# Reading a minibinder's interface with a mycobacterial DUF5361 protein

A tryptophan on one helix of the target, a DUF5361 domain-containing protein from Mycobacterium, marks the site explored here. Around it lie other hydrophobic side chains, an arginine and a run of aspartates. The binder has 65 residues, forming two helices joined by a loop. All structures and outcomes here come from computer prediction, and real binding may differ.

The target's sequence is: MGRVRRYRAGGIVALTGILREHWGPVGGDLARAHWTWDDVGDGLPFNQFVQMVVYAPPGTAVYFAKNKGWTPDTYKLTDIGDGINWLIWAKTEDGMEGRNRPEPLWRPGDPIPEKQPTTTIRDYMRLVGMEGADDD

The starting binder's sequence is: MSRRERRRRRRRAELRAYREAVRELREAIEIAENLPDKDSPANQRLLSFLRRKLERLERYVEEYE

Folding the sequences together gives this model.
């Protein structure tokens, strides 16, 4: 509580988590800034390293890894997709009756969908209306 | 202001920063040592890294004292 530093104690907790889960991306961001792991604590002061990792902005490998490859724009596009799906549904008979409301599109933090063992190229073509283009 | 006086002020500021870094490294090590999966390969890699950095930093602080 009375510790007044350039970073908060929560930064150390976050650092340990990021280093455990995203060691490779942290190394990549170090390399992009022309640092090595050996430089941490020497040429790159430890508190600056903490700030670089914990507050990594969009465009860094750490940010990308933490967000499972998503960017702020990707989240926005997904929000738009949800809105469009809802508007289409609302104009259908199901929507007028409140049935079969569209599921939200997947986002980081949601359960990872199970792999569909029966999905094939033929199944995909059937879904998009391209049946009969390929009989094999 | 002399070159020697300017150098001494810079050294004192660096020493304070290094001592703060030592405290933070010790805290990080303590956190990692008390995690439920403390023996995982990822956590052991983290601990090895932090302990190595702490040892080196402590030697550097001793040289200033």
């Amino acid at each position: 509580m009375g510790r007044v530093r350039r970073y908060r104690a929560g930064g150390i907790v976050a650092l340990t988590g990021i280093l455990r889960e995203h060691w490779g991306p942290v190394g990549g961001d170090l390399a992009r800034a022309h640092w090595t792991w050996d430089d941490v604590g020497d040429g790159l002061p430890f508190n600056q390293f903490v700030q670089m990792v914990v507050y990594a902005p969009p465009g860094t490998a750490v940010y990308f890894a933490k967000n499972k490859g998503w960017t702020p724009d990707t989240y926005k596009l997904t929000d738009i997709g949800d809105g469009i799906n809802w508007l289409i549904w609302a104009k259908t008979e199901d929507g007028m009756e409140g049935r079969n409301r569209p599921e939200p599109l997947w986002r980081p933090g949601d359960p990872i969908p199970e792999k569909q063992p029966t999905t094939t190229i033929r199944d995909y073509m059937r879904l998009v209306g391209m049946e009969g283009a390929d009989d094999d | 202001m002399s070159r020697r006086e300017r150098r001494r002020r810079r050294r004192r500021a660096e020493l304070r920063a290094y001592r703060e870094a030592v405290r933070e490294l010790r805290e990080a090590i303590e956190i990692a040592e008390n995690l439920p999966d403390k023996d995982s390969p990822a956590n052991q890699r983290l601990l090895s890294f932090l302990r190595r950095k702490l040892e080196r930093l402590e030697r550097y602080v001793e040289e200033y004292e």

Every substitution is made in the binder, and each variant is built from, and compared with, the best design so far.

## The aromatic patch and the first helix

Is predicted binding stronger or weaker with L46->F and F49->V? Much weaker, and no reliable pose emerges. In the starting binder's second helix, L46 rests on target T16, L19 and R20, while F49 lies against target W23, W37 and V40. Enlarging one side chain and shrinking the other probably spoils a close fit, though either alone could be responsible.

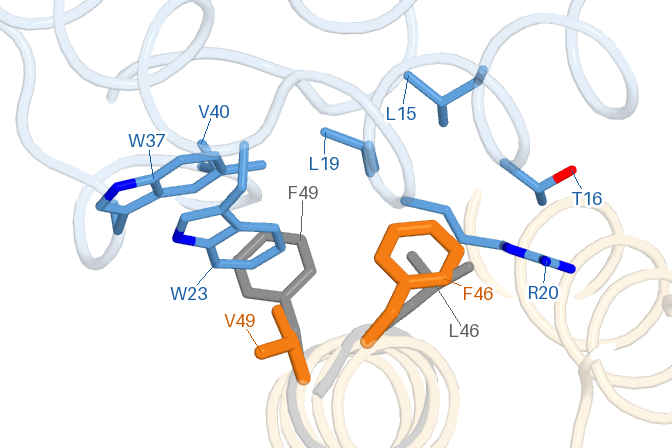
L46->F and F49->V are overlaid on the earlier pose near target L19, W23 and W37, with old side chains gray, new ones orange and target residues blue. These views use one predicted model apiece and draw its polar contacts as dashes; some don't hold up in repeat predictions, and the text doesn't count them.

Is the target expected to be bound less tightly after E24->R and F49->Y? No, about equally tightly, but in a different pose. Binder position 24 moves from target I12 to V13, and the tyrosine leaves the tryptophans for target I12 and F46. The tie therefore says little about how either substitution suits the original arrangement.

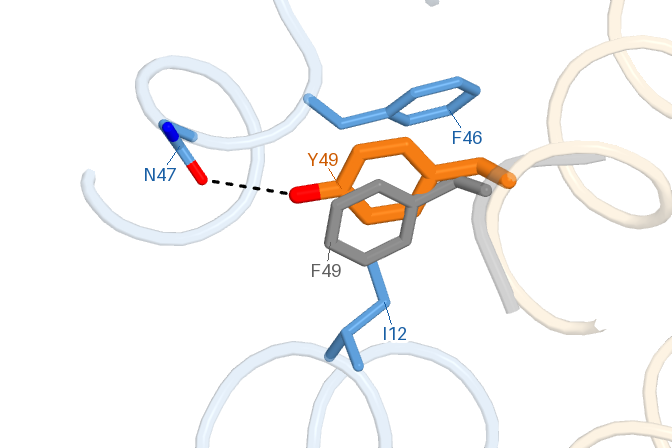
F49->Y is shown near target I12, F46 and N47, with the old binder overlaid on the new pose.

Do E24->Q and E55->R help, hurt or make no difference in the model? They help. The glutamine keeps the glutamate's contact with target I12 and adds F46, while binder E27 gains I12 and binder I31 gains I12 and T16. A neutral amide plausibly sits more comfortably than a charge beside these hydrophobic residues. Position 55 makes no lasting contact either way, although an indirect effect is possible. Both substitutions are carried forward.

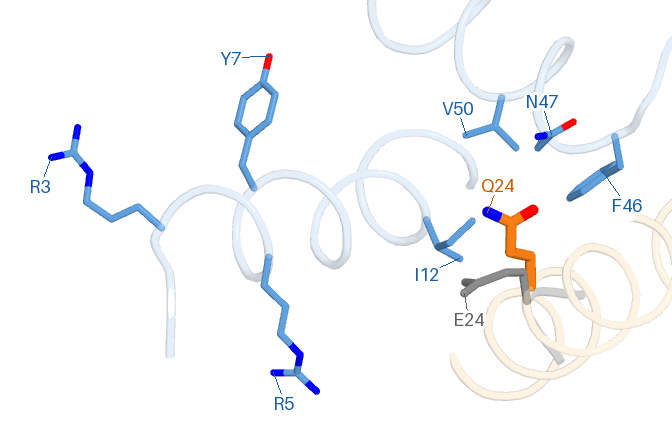
E24->Q is shown with target I12, F46 and N47.

## The charged edges and the connecting loop

How do R45->K and R56->M look for predicted binding? Unremarkable, with little change. Lysine leans on target W23 as arginine did. Methionine gives up the salt bridge to target D42 but lies against G41 and D42, and binder I31 loses target T16. The salt bridge seems replaceable, at least in this combination.

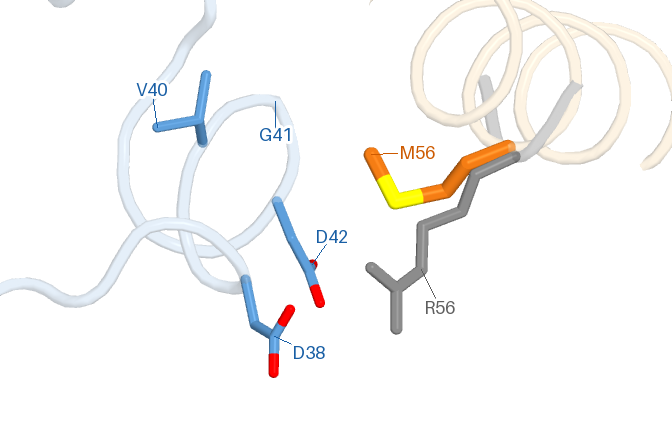
R56->M is shown with target V40, G41 and D42.

What do I31->L, L35->I, R45->Q and R56->F do to predicted affinity? They reduce it. At binder position 31, leucine keeps target I12 and V13 but misses T16. Positions 35 and 45 still meet target R20 and W23, respectively. Phenylalanine touches target D42 without pairing with its charge, and binder D37 loses its salt bridge to R20. These losses may add up, but no single cause is isolated.

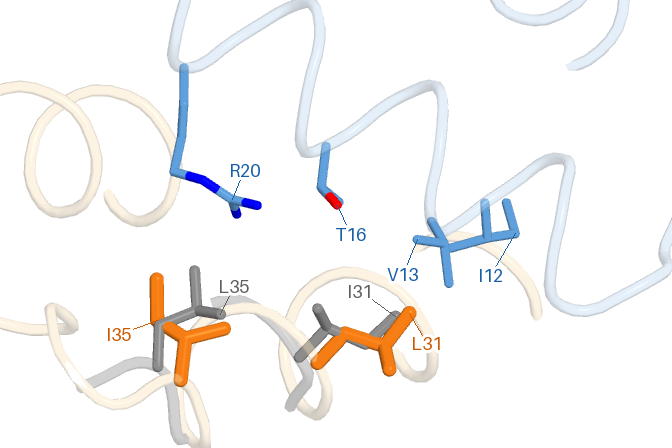
I31->L and L35->I are shown with target I12, V13, T16 and R20.

Would you call modelled binding stronger or weaker with E27->Y and D37->Y? Far weaker, with no dependable placement of the binder. Binder E27 had rested on target I12, and D37, in the loop, had paired with target R20. Tyrosine cannot supply that negative charge, and either new ring might crowd its surroundings.

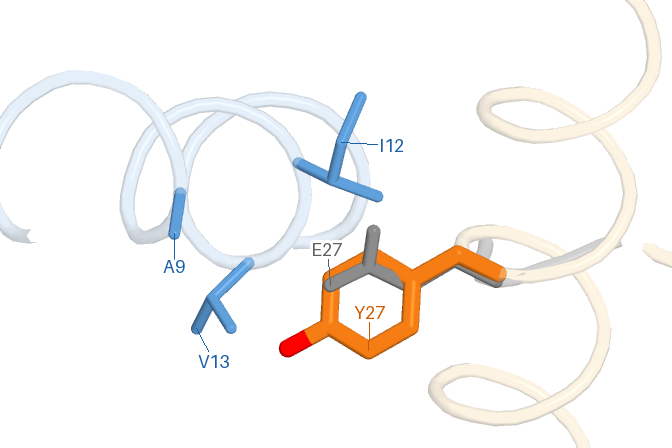
E27->Y is overlaid on the earlier pose near target A9, I12 and V13.

## The facing surfaces of both helices

Does the model have the target held less tightly after L25->E and L57->N? Yes, less tightly, and the pose shifts. Binder L25 had covered target F46, whereas glutamate only brushes Y7, A9 and V13. Position 57 moves from grazing target G41 to resting on Y7. A carboxylate is a poor partner for an aromatic face, which may explain the movement.

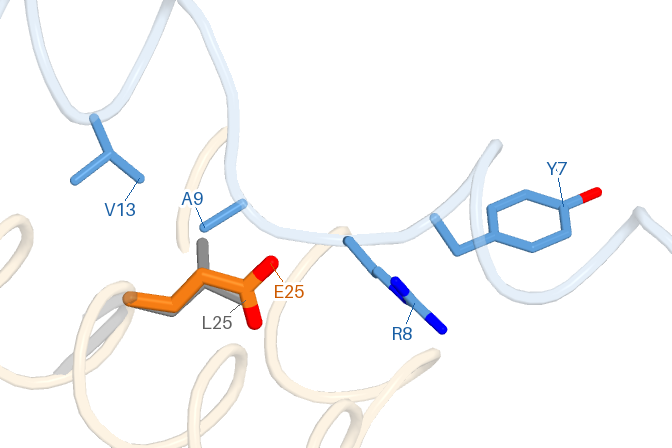
L25->E is shown near target Y7, A9 and V13, with the old binder overlaid on the new pose.

How would you rate A21->L and N43->A for predicted binding? They hurt badly, leaving no credible pose. Binder A21 had only skimmed target F46, and N43 had only skimmed R20. Such light contacts do not explain the result, though leucine may need more room than position 21 offers.

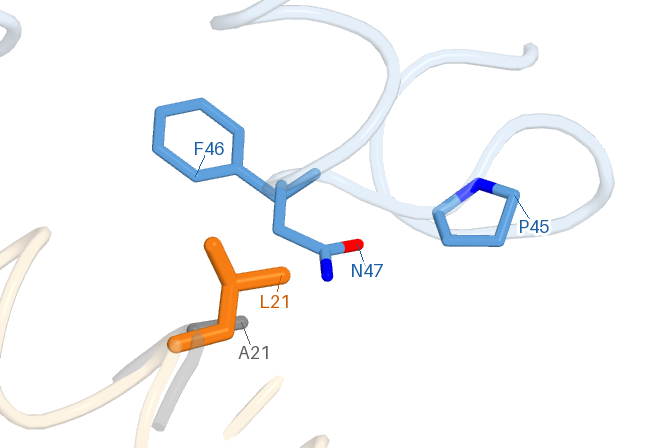
A21->L is overlaid on the earlier pose near target P45, F46 and N47.

What is the computed outlook for Q24->W, E27->M, F49->Y and L57->V? Very poor; binding deteriorates sharply. Tryptophan adds target Y7, R8 and V50 to I12 and F46, methionine stays on I12, and valine leaves G41. Tyrosine keeps target W23 and W37 but loses V40. It also hydrogen-bonds to the W37 backbone, while binder K53 loses that bond and settles against target D38. Disturbing this patch may cost more than the tryptophan's wider reach repays.

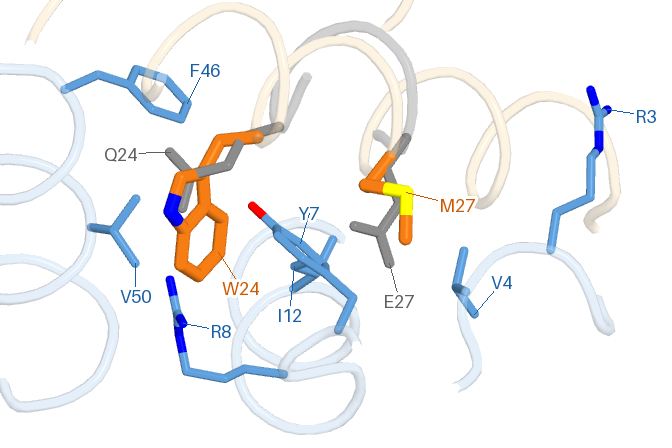
Q24->W and E27->M are shown with target Y7, R8, I12, F46 and V50.

Where do L46->Q and L57->V take expected affinity? Far down, with a shifted pose. Glutamine keeps none of the leucine's hold on target T16, L19 and R20, and valine loses a faint contact with G41. Position 46 is the likelier cause, since a polar amide replaces hydrophobic packing in the middle of the site.

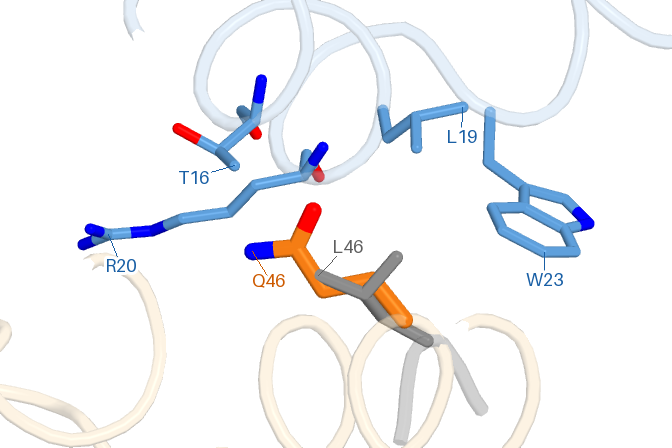
L46->Q is shown with target T16, L19, R20 and W23.

Which word fits predicted binding with Q24->M and E27->D, stronger or weaker? Neither; it is about equal. Methionine retains target I12 and F46 and extends to N47 and V50, while the shorter aspartate hardly reaches I12. A gain may offset a loss, or both changes may matter little.

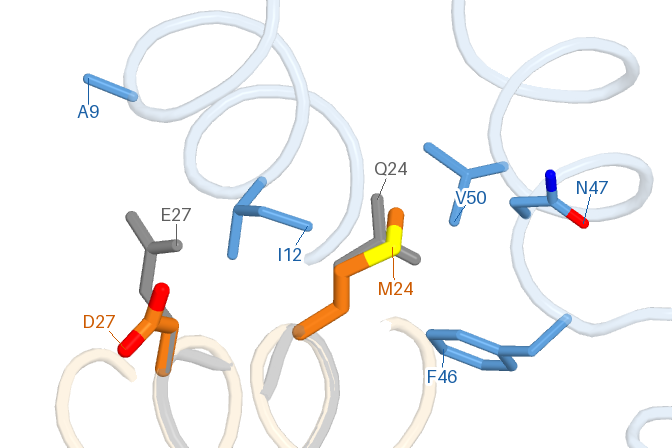
Q24->M and E27->D are shown with target A9, I12, F46, N47 and V50.

Should we expect a looser hold on the target after A42->Y and Y60->F? Yes, much looser. Binder position 42 only grazes target R20, before and after. Phenylalanine lacks the hydroxyl through which binder Y60 hydrogen-bonded to target D42, and binder I31 slips off T16. The missing bond is a plausible cause, though the added bulk at position 42 could contribute.

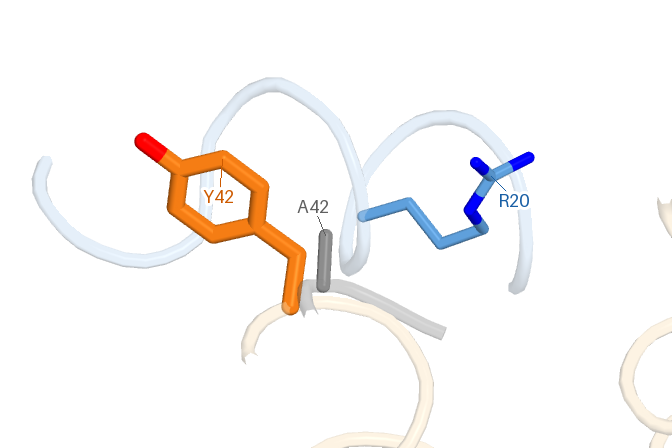
A42->Y is shown with target R20.

Are Q24->V and D37->Q helpful, harmful or neutral in the prediction? Very harmful, and the binder finds no convincing position. Binder Q24 had lain on target I12 and F46, and short, branched valine is less suited to a helix. Glutamine at position 37 removes the charge that paired with target R20. Either could unsettle the complex.

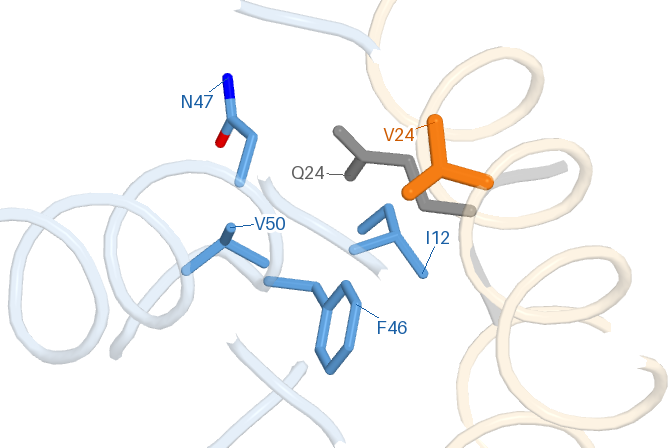
Q24->V is overlaid on the earlier pose near target I12, F46 and N47.

## The surfaces around target F46, R20 and W23

How does modelled binding look with L25->V and Y64->H? Promising: it improves. Valine rests on target F46 just as leucine did, and binder position 64 has no persistent contact in either form. The contacts leave the gain unexplained, although a smaller hydrophobic side chain evidently suffices at position 25. Both substitutions join the best design so far.

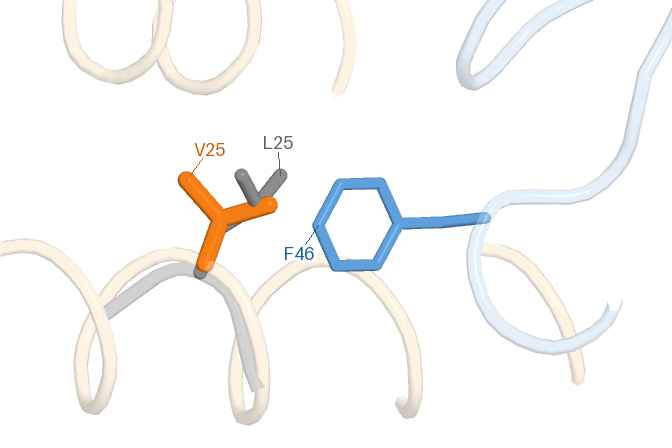
L25->V is shown with target F46.

What happens to computed affinity with Q24->M and L35->W? It stays about the same. Methionine adds target N47 to I12 and F46, and tryptophan takes over the leucine's place against R20. Binder N43 now meets that arginine too, while binder L46 loses touch with it and D37 loses its salt bridge. The arginine apparently accepts more than one arrangement of partners.

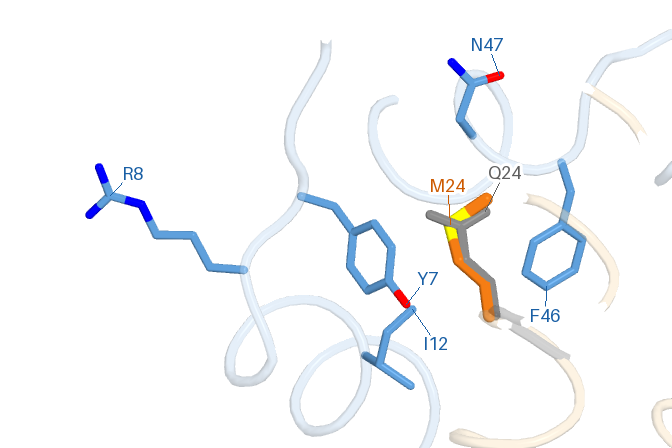
Q24->M is shown with target I12, F46 and N47.

Stronger or weaker: what is predicted for A28->G, D37->N, A42->G and F49->R? Much weaker, with no trustworthy pose. The binder's alanines had lightly touched the target, A28 at I12 and T16 and A42 at R20, and glycines tend to loosen helices. Asparagine removes the charge facing R20, and arginine puts a charge where phenylalanine met target W23, W37 and V40. Any of these could contribute.

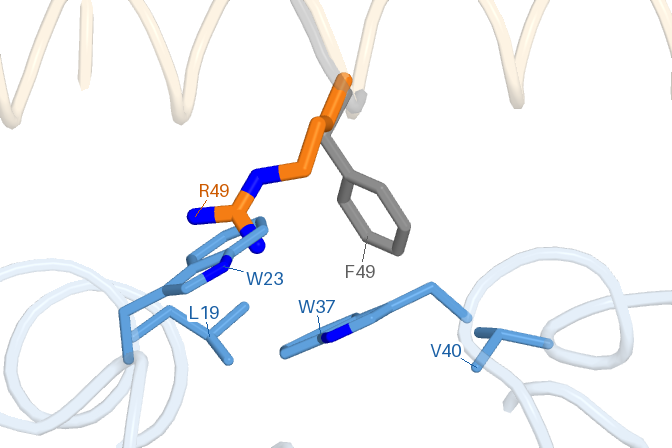
F49->R is overlaid on the earlier pose near target L19, W23, W37 and V40.

Is the target bound less tightly in the model after Y18->H, E27->H, L35->Q and L57->A? No, more tightly. Histidine at position 27 adds target A9 to I12. Glutamine at 35 still lies along target R20 and now hydrogen-bonds to it, which leucine's side chain cannot do. Binder Q24 also gains packing and a hydrogen bond with target N47. Position 18 still skims target G41 and D42, while alanine at 57 lets go of G41. The new polar contacts may explain the gain, and all four substitutions are kept.

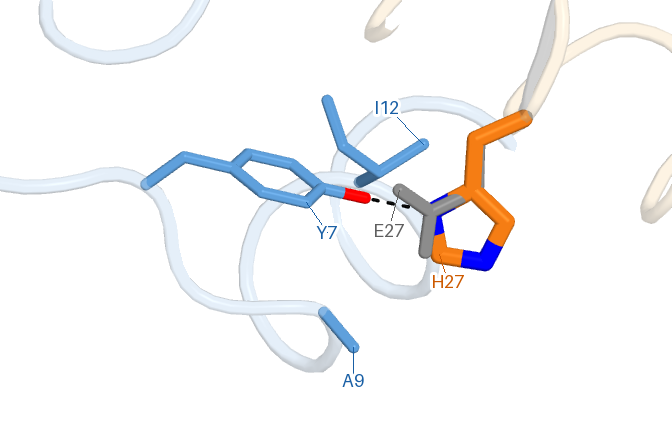
E27->H is shown with target Y7, A9 and I12.

Do A28->V and R56->H help or hurt expected binding? They hurt. Valine presses on target I12, L15 and F46, where alanine only brushed I12 and T16. Meanwhile binder Q24 loses I12 and H27 loses A9, suggesting that the bulk displaces its neighbours. Histidine at 56 scarcely reaches target D42, providing neither arginine's salt bridge nor the packing methionine offered earlier.

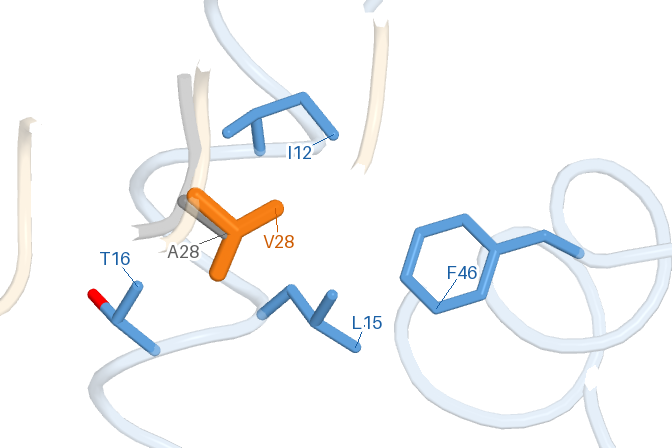
A28->V is shown with target I12, L15, T16 and F46.

What is the predicted picture for D37->Q and F49->I? Very poor, with no reliable pose. Binder position 37 loses the charge that paired with target R20. Isoleucine is hydrophobic, but it probably cannot reproduce the broad ring that lay against target W23, W37 and V40. Their separate costs are unknown.

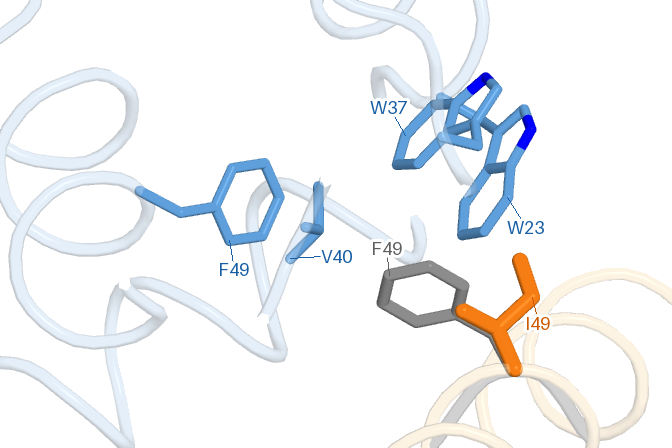
F49->I is overlaid on the earlier pose near target W23, W37, V40 and the target's own F49.

## What this target wants from a binder

The best design overall carries Y18->H, E24->Q, L25->V, E27->H, L35->Q, E55->R, L57->A and Y64->H. Its interface is modelled with confidence, and its predicted binding is far better than the starting binder's.

Its sequence is: MSRRERRRRRRRAELRAHREAVRQVRHAIEIAENQPDKDSPANQRLLSFLRRKLRRAERYVEEHE

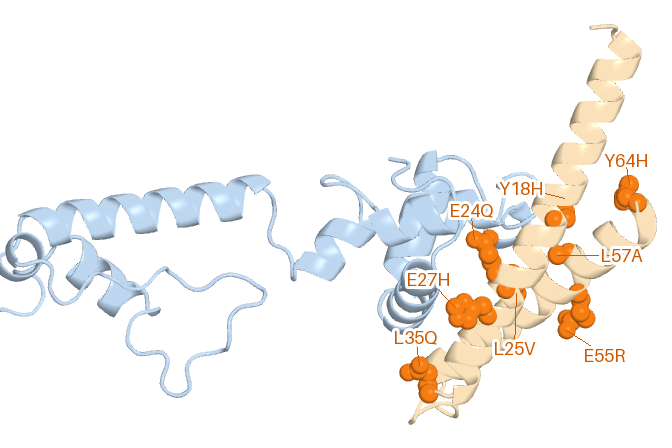
The whole final complex is shown with the target pale blue, the binder pale orange and side chains that differ from the start as orange spheres.

Because substitutions came in groups, each preference is an inference. The predictions favor a hydrophobic centre, with binder L46 on target T16, L19 and R20, and binder F49 on target W23, W37 and V40. Beside them, binder K53 hydrogen-bonds to the target backbone at W37, D38 and V40, and a long basic residue at position 45 leans on W23.

On the first helix, they favor a modest hydrophobic residue at 25 against target F46, and isoleucine at 31 across I12, V13 and T16. Position 24 suits a long, flexible, neutral residue such as glutamine or methionine, and histidine at 27 reaches target A9 and I12.

At the edges, they favor polar partners: binder Q35 and D37 for target R20, and binder R56 and Y60 for target D42. Every variant replacing D37 loses its pose, although each has other substitutions and the salt bridge itself can lapse without an overall penalty.

The predictions argue against replacing binder L46 or F49, putting a charge at 25, or enlarging the alanines at 21, 28 and 42. Touching more of the target does not by itself improve predicted binding, especially when established contacts are lost along the way.